Target, a putative pre-16S rRNA nuclease from Acidobacteriota: MNEVPETSVYRRGNQPQTPPTGKRLLAFDLGTKRVGVAVSDELWITVRALPYLRRTNWKKLLRDIAELQRTYDAQTIVVGLPLRLDGSEGEAADDARRIARNLSLSLDLPVWMQDERLTSRAAEESLRASGLTNDAIKERVDGAAAALILRDFIDQRARE

Starting minibinder: LEIPSSYSPSVKAMIRRKMEKVRALGGDSPEGIEYLRRKLEEAETESDARKVMLEYGFELLEAQ

Computed backbone of the complex, before any changes:
């Protein structure tokens, strides 16, 4: 009996297997009310938190993400995979995977799932060094979570 | 702070790591620990728990 491997990326077969260099990455932390946002530079050296998006419905979310994608000319999107406290996938993970698949189809871009268990002390130190700043605590929390997702994604790929 | 045994190893490790920062900022008073316990009871995902810890850390920094 074979288990179906969990999908780590949603992409069309004609899209690059690895994210293209020279293009920014956008990362999203999908909360029920707010979506945390972070963006990289083109060299993937720095990660910066952006203002959160209000989560209302799919059409609004797609429009907001599409605007960000155009603004930053991002060619790869990273979405956090929120696991239950015991490490299993639940409704939140199922929702994140559905959103990621729909984003990939709608924007015609690769969308990667980032396992949030992989947050490291090194990623936190990298963000502190780059000067992560926000005025509102809630905005800082959502942005920090998204930035950690993106930093971990970048760091994992550097080790590969 | 008591971390439920049902939490995954990765969630436990994340909370312990964040508690190092909390203690360094003086946030491990009985009131602070109770606040964290209550907020963590509301968490359903590792992402929720991480945000609880991040929020408290930022609140402690603002109070400095």
């Amino acid at each position: 009996m074979n288990e179906v491997p969990e999908t780590s990326v949603y992409r069309r077969g004609n899209q690059p297997q690895t994210p293209p260099t020279g293009k920014r990455l956008l990362a999203f932390d999908l909360g029920t009310k707010r979506v945390g946002v972070a963006v990289s530079d083109e060299l993937w050296i720095t990660v910066r938190a952006l203002p959160y998006l209000r989560r209302t419905n799919w059409k609004k979310l797609l429009r907001d993400i599409a605007e960000l994608q155009r603004t930053y000319d991002a060619q790869t999107i990273v979405v956090g995979l929120p696991l239950r406290l015991d490490g299993s996938e639940g409704e939140a993970a199922d929702d994140a995977r559905r959103i990621a698949r729909n984003l990939s189809l709608s924007l015609d871009l690769p969308v990667w799932m980032q396992d949030e268990r992989l947050t490291s002390r090194a990623a936190e130190e990298s963000l502190r060094a780059s000067g992560l700043t926000n005025d509102a605590i809630k905005e800082r929390v959502d942005g920090a979570a998204a930035a950690l997702i993106l930093r971990d994604f970048i760091d994992q790929r550097a080790r590969e | 702070l008591e971390i439920p045994s049902s939490y995954s190893p990765s969630v436990k490790a994340m909370i312990r790591r964040k508690m190092e920062k909390v203690r360094a900022l003086g946030g491990d008073s009985p009131e602070g620990i109770e606040y964290l316990r209550r907020k963590l009871e509301e968490a359903e995902t590792e992402s929720d728990a991480r945000k609880v810890m991040l929020e408290y850390g930022f609140e402690l920094l603002e109070a400095q």

Every structure and effect described here is a computational prediction, not a measurement.

## Variant 1: position 55

Swapping E to F at position 55 should make binding much weaker. The glutamate, in binder helix 3, only grazes target I137 and V141, yet with phenylalanine the binder cannot be placed reliably. Such light contacts do not explain the large loss.

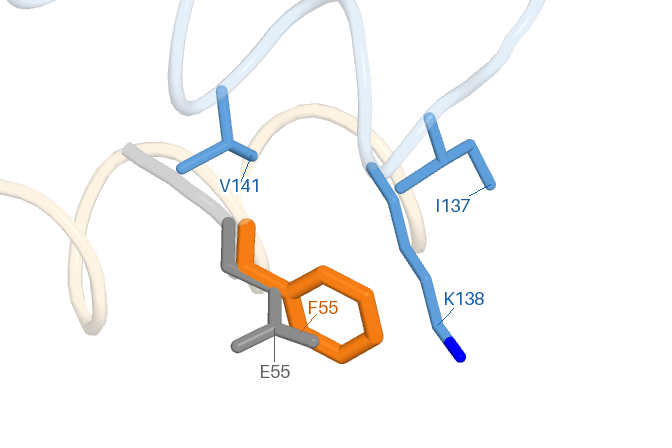
E to F at position 55 near target I137, K138 and V141, with the old side chain gray, the new one orange and target residues blue. These views use one predicted model apiece and draw its polar contacts as dashes; only those that persist from model to model count as bonds in the text.

## Variant 2: position 59

E to I at position 59 is predicted to give a much worse binder. This helix 3 glutamate lies at the edge of target I137, and the variant has no dependable binding mode. The acidic side chain may matter beyond its direct contact.

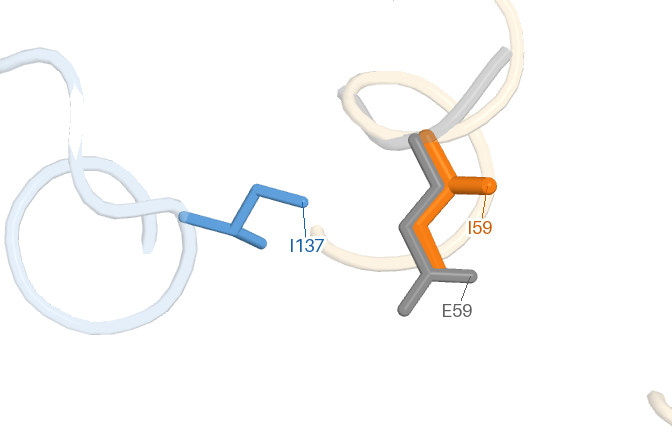
E to I at position 59, beside target I137.

## Variant 3: position 7

The variant with Y to M at position 7 is modelled to engage the target less strongly than the incumbent, still the starting design. Both side chains rest on target L85 from a binder loop, but binder F58 loses contact with target I137. The flexible methionine may seat the loop less well than a ring does.

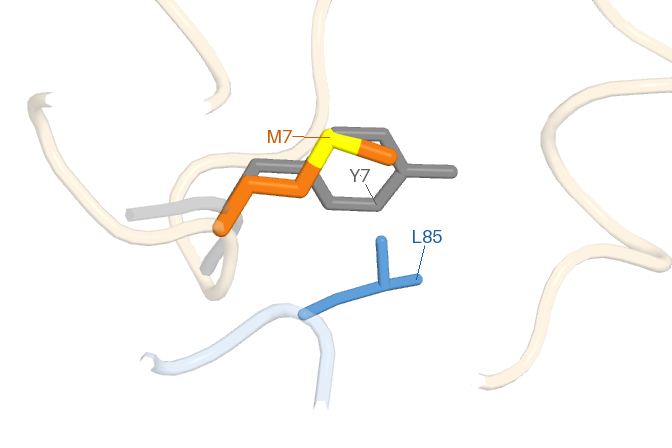
Y to M at position 7, beside target L85.

## Variant 4: position 46

Swapping E to V at position 46 should tighten binding, and this variant becomes the incumbent. At the start of binder helix 3, the glutamate forms a backbone hydrogen bond with target L83 and lies against R117. Valine keeps these contacts and adds packing against target L83 and E116. Removing a negative charge beside the acidic E116 plausibly helps.

Nearby, binder S47 gains target P82, binder R50 gains target L148, and binder V11 trades target L85 for R117. Binder S10 and T45 lose target R117 and L83, respectively.

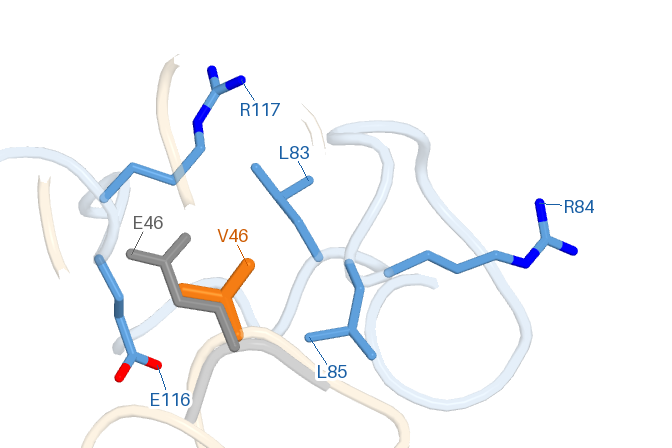
E to V at position 46, among target L83, R84, L85, E116 and R117.

## Variant 5: position 51

K to L at position 51 is expected to give a far worse binder. The helix 3 lysine forms a salt bridge with target D29 and lies along V141 and A145. With leucine, no reliable complex emerges, suggesting that a nonpolar side chain cannot make up for the lost charge pair.

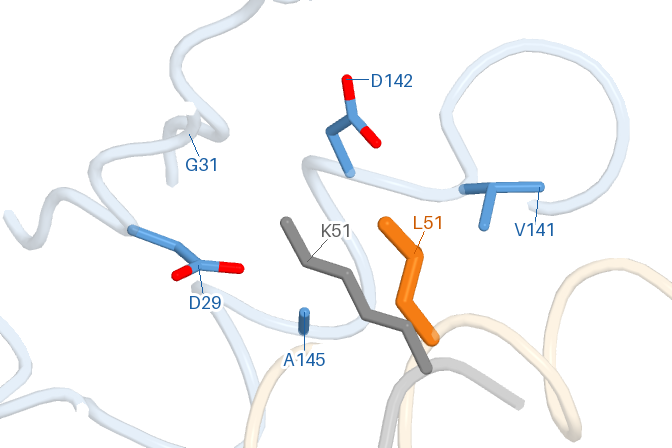
K to L at position 51, near target D29, V141, D142 and A145.

## Variant 6: position 7

With Y to I at position 7, the binder is predicted to hold the target less strongly than the incumbent does. The loop still meets target L85, but binder E62 loses its salt bridge to target R140. Binder K18 gains packing against target E124, while binder R17 presses against the like-charged target R121. Since methionine also falls short, tyrosine seems to offer more than nonpolar contact alone.

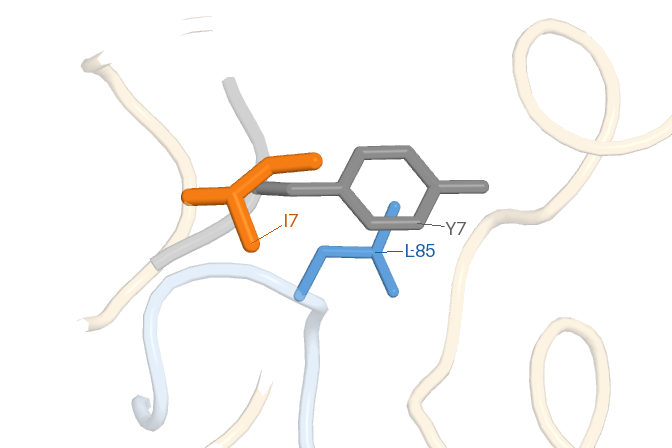
Y to I at position 7, beside target L85.

## Variant 7: position 54

Swapping L to K at position 54 should weaken binding greatly. The helix 3 leucine sits in a nonpolar patch formed by target V141, A144, A145 and L148, whereas the lysine variant has no trustworthy placement. The likely cost is burying a charge without a partner.

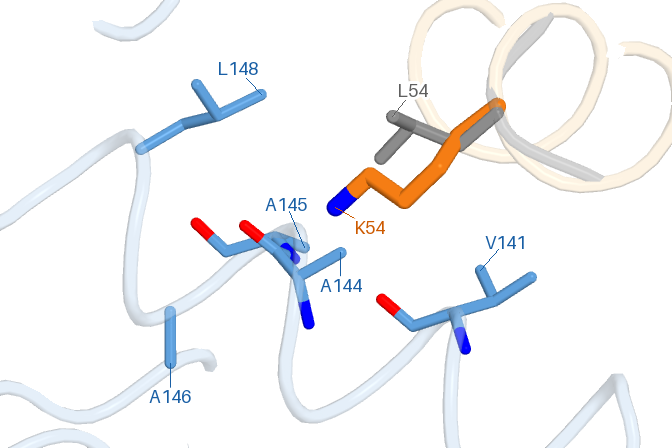
L to K at position 54, overlaid on the incumbent's pose, with target V141, A144, A145 and L148.

## Variant 8: position 46

V to Y at position 46 is probably neutral for predicted binding, so valine stays. Tyrosine keeps the backbone hydrogen bond to target L83 and the contact with E116, but gives up packing against L83 and R117. Binder V11 returns from target R117 to L85. That such different side chains perform alike suggests that losing the glutamate matters more than the replacement's shape.

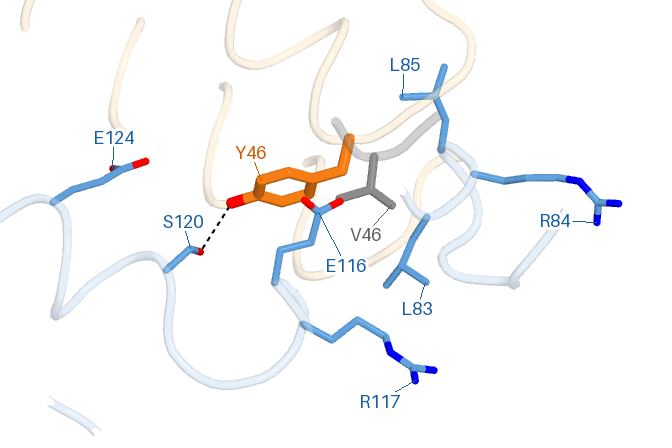
V to Y at position 46, with target L83, L85, E116 and R117.

## Variant 9: position 57

The variant with G to Y at position 57 is modelled to engage the target more strongly than the incumbent, and replaces it. Glycine makes no lasting target contact, whereas tyrosine reaches from helix 3 to target L127. Binder S10 also regains target R117, and binder V11 regains target L85. The ring probably covers unused nonpolar surface, and replacing glycine may steady the helix.

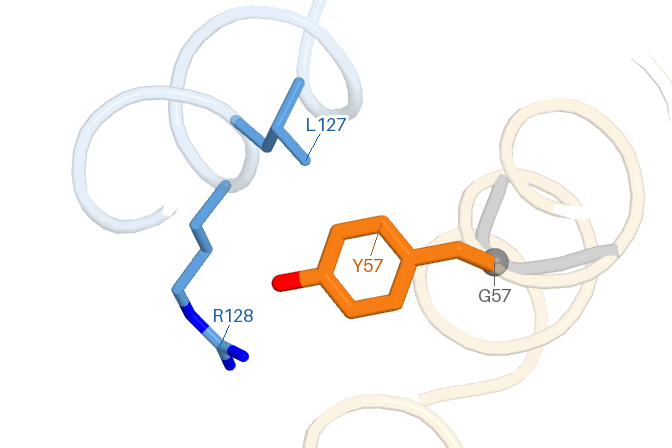
G to Y at position 57, beside target L127 and R128.

## Variant 10: position 18

Swapping K to H at position 18 should leave binding about the same, and the swap is not kept. The helix 1 lysine forms a salt bridge with target E124, which histidine only brushes. Binder R17 takes up a bridge to E124 and a hydrogen bond to the target T119 backbone, which may compensate, although binder R50 loses its bridge to target E116.

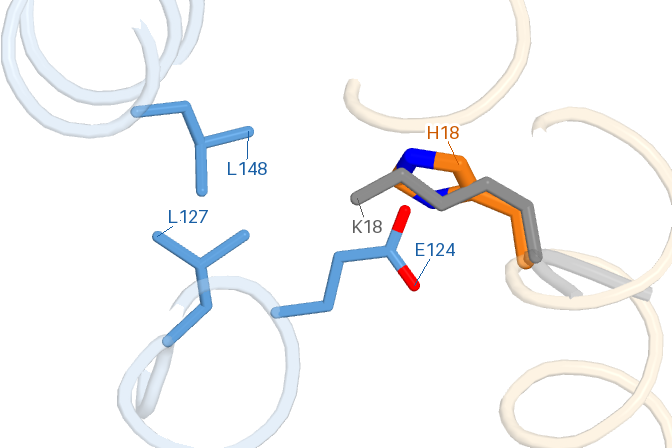
K to H at position 18, with target E124, L127 and L148.

## Variant 11: position 58

F to I at position 58 is predicted to make a worse binder. From helix 3, phenylalanine spans target S130, G131, R140, V141 and A144, while isoleucine merely skims I137 and A144. The shorter, branched side chain apparently cannot fill the ring's space, and a new salt bridge between binder K21 and target E125 does not offset the loss.

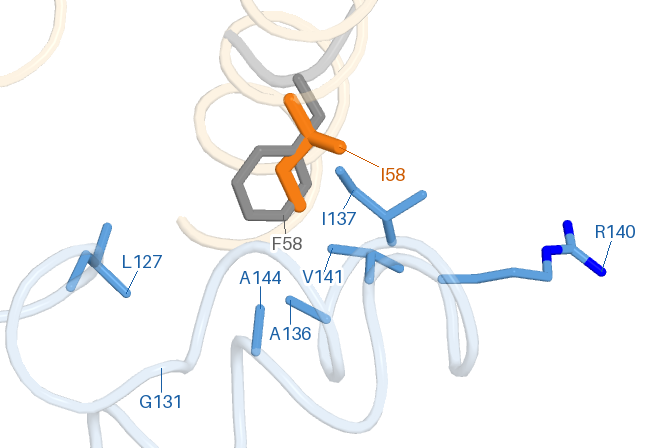
F to I at position 58, among target G131, I137, R140, V141 and A144.

## Variant 12: position 50

With R to E at position 50, the binder is expected to engage the target far less strongly than the incumbent does. The helix 3 arginine forms a salt bridge with target E116, hydrogen bonds to its backbone and lies against L148. Glutamate makes only glancing contact with target T119 and L148, and is probably repelled by E116. Binder S10 and V11 also lose their packing against the target.

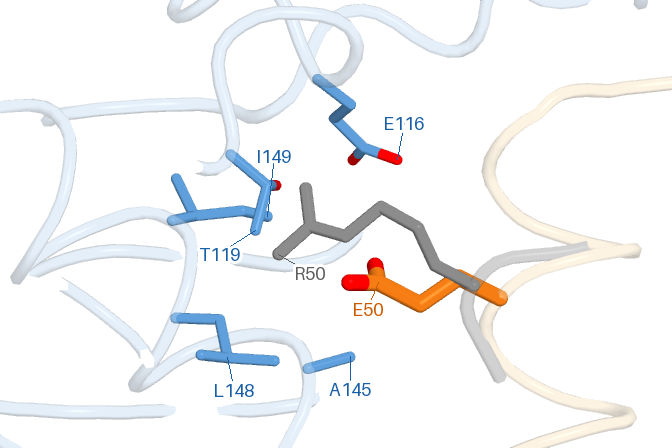
R to E at position 50, near target E116, T119 and L148.

## Variant 13: position 59

Swapping E to N at position 59 should make binding weaker. In the incumbent, the glutamate rests against target I137, while asparagine hardly reaches I137 or N134. Binder S10 and K21 lose contact with target R117 and E124, respectively, though binder K51 gains a bridge to target D142. Asparagine and isoleucine are both shorter than glutamate and uncharged, so either reach or charge could matter.

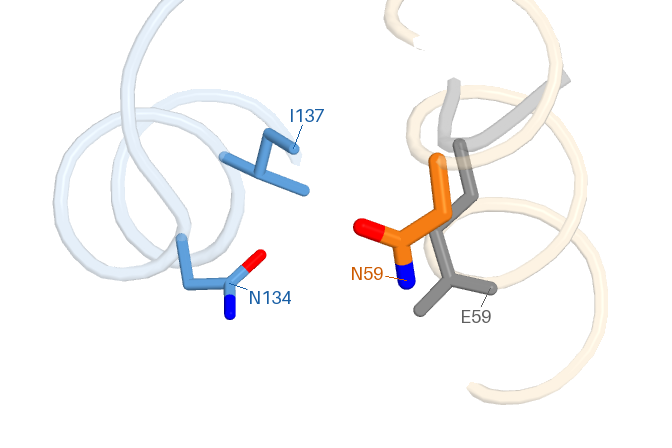
E to N at position 59, beside target N134 and I137.

## Variant 14: position 54

L to S at position 54 is modelled as a worse binder. Leucine now contacts target L127 as well as V141, A144, A145 and L148. Serine holds none of them steadily, and the binder shifts, bringing its R17 and K21 near the like-charged target R121 and R128. Together with the lysine result, this suggests that the patch needs nonpolar bulk.

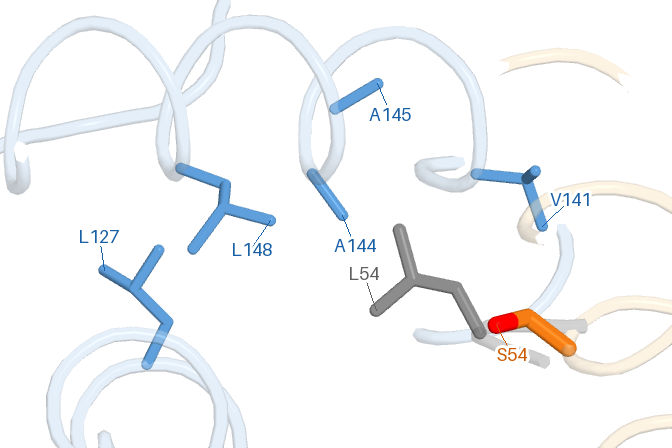
L to S at position 54, among target L127, V141, A144, A145 and L148.

## Variant 15: position 10

The variant with S to G at position 10 is predicted to bind about as strongly as the incumbent, which stays. The helix 1 serine leans on target R117, and glycine scarcely meets it. That contact may contribute little, or a new hydrogen bond from binder R17 to the target T119 backbone may balance its loss.

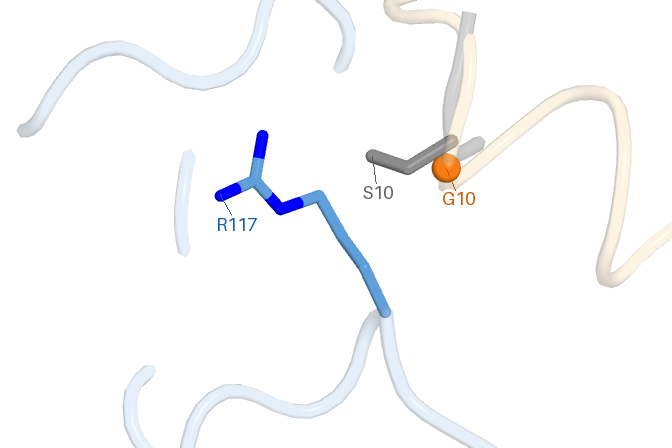
S to G at position 10, beside target R117.

## Variant 16: position 11

Swapping V to A at position 11 should make binding tighter, and the swap is kept. The helix 1 valine touches target L85 and R117, while alanine retains only R117. However, binder S8 gains a hydrogen bond to that arginine, and binder M14 now packs against it. The smaller side chain may let its neighbours settle around target R117.

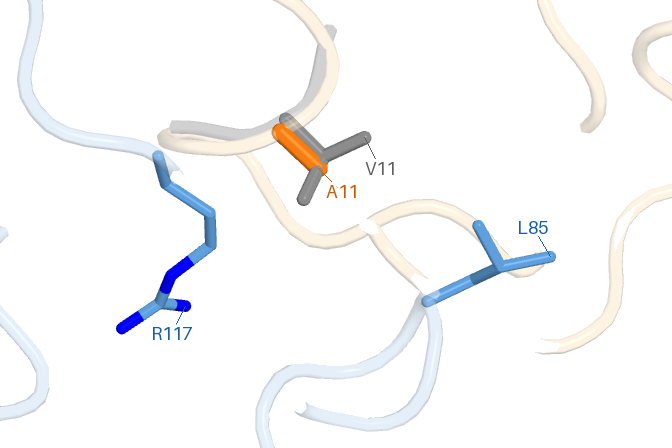
V to A at position 11, beside target L85 and R117.

## Final design

The best design carries E to V at position 46, G to Y at position 57 and V to A at position 11. It is predicted to bind far better than the starting design, with a confidently modelled interface.

Final sequence: LEIPSSYSPSAKAMIRRKMEKVRALGGDSPEGIEYLRRKLEEAETVSDARKVMLEYYFELLEAQ

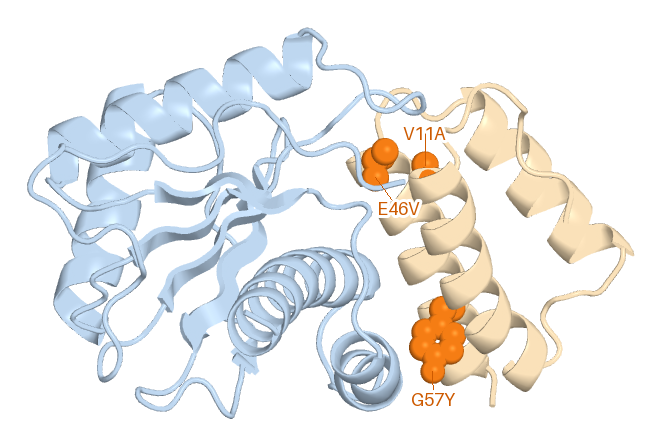
The final complex, with the target pale blue, the binder pale orange and side chains that differ from the start as orange spheres.

The predictions favor an interface carried mainly by binder helix 3. Leucine at position 54 fills the patch around target V141, A144, A145 and L148, with aromatic rings at positions 57 and 58 extending the coverage. Positive side chains at binder positions 50 and 51 pair with target E116 and D29. Position 46 hydrogen bonds through its backbone to target L83 and does better with uncharged valine or tyrosine. Toward the binder's N terminus, tyrosine at position 7 suits target L85 and a small residue at position 11 suits target R117, while positions 10 and 18 tolerate the swaps tried.

The predictions disfavor glutamate at binder positions 46 and 50, loss of the charge at 51, polar or charged residues at 54, and aliphatic replacements for the rings at 7 and 58. They also favor keeping binder E55 and E59, where hydrophobic swaps are very costly despite the nonpolar target residues nearby.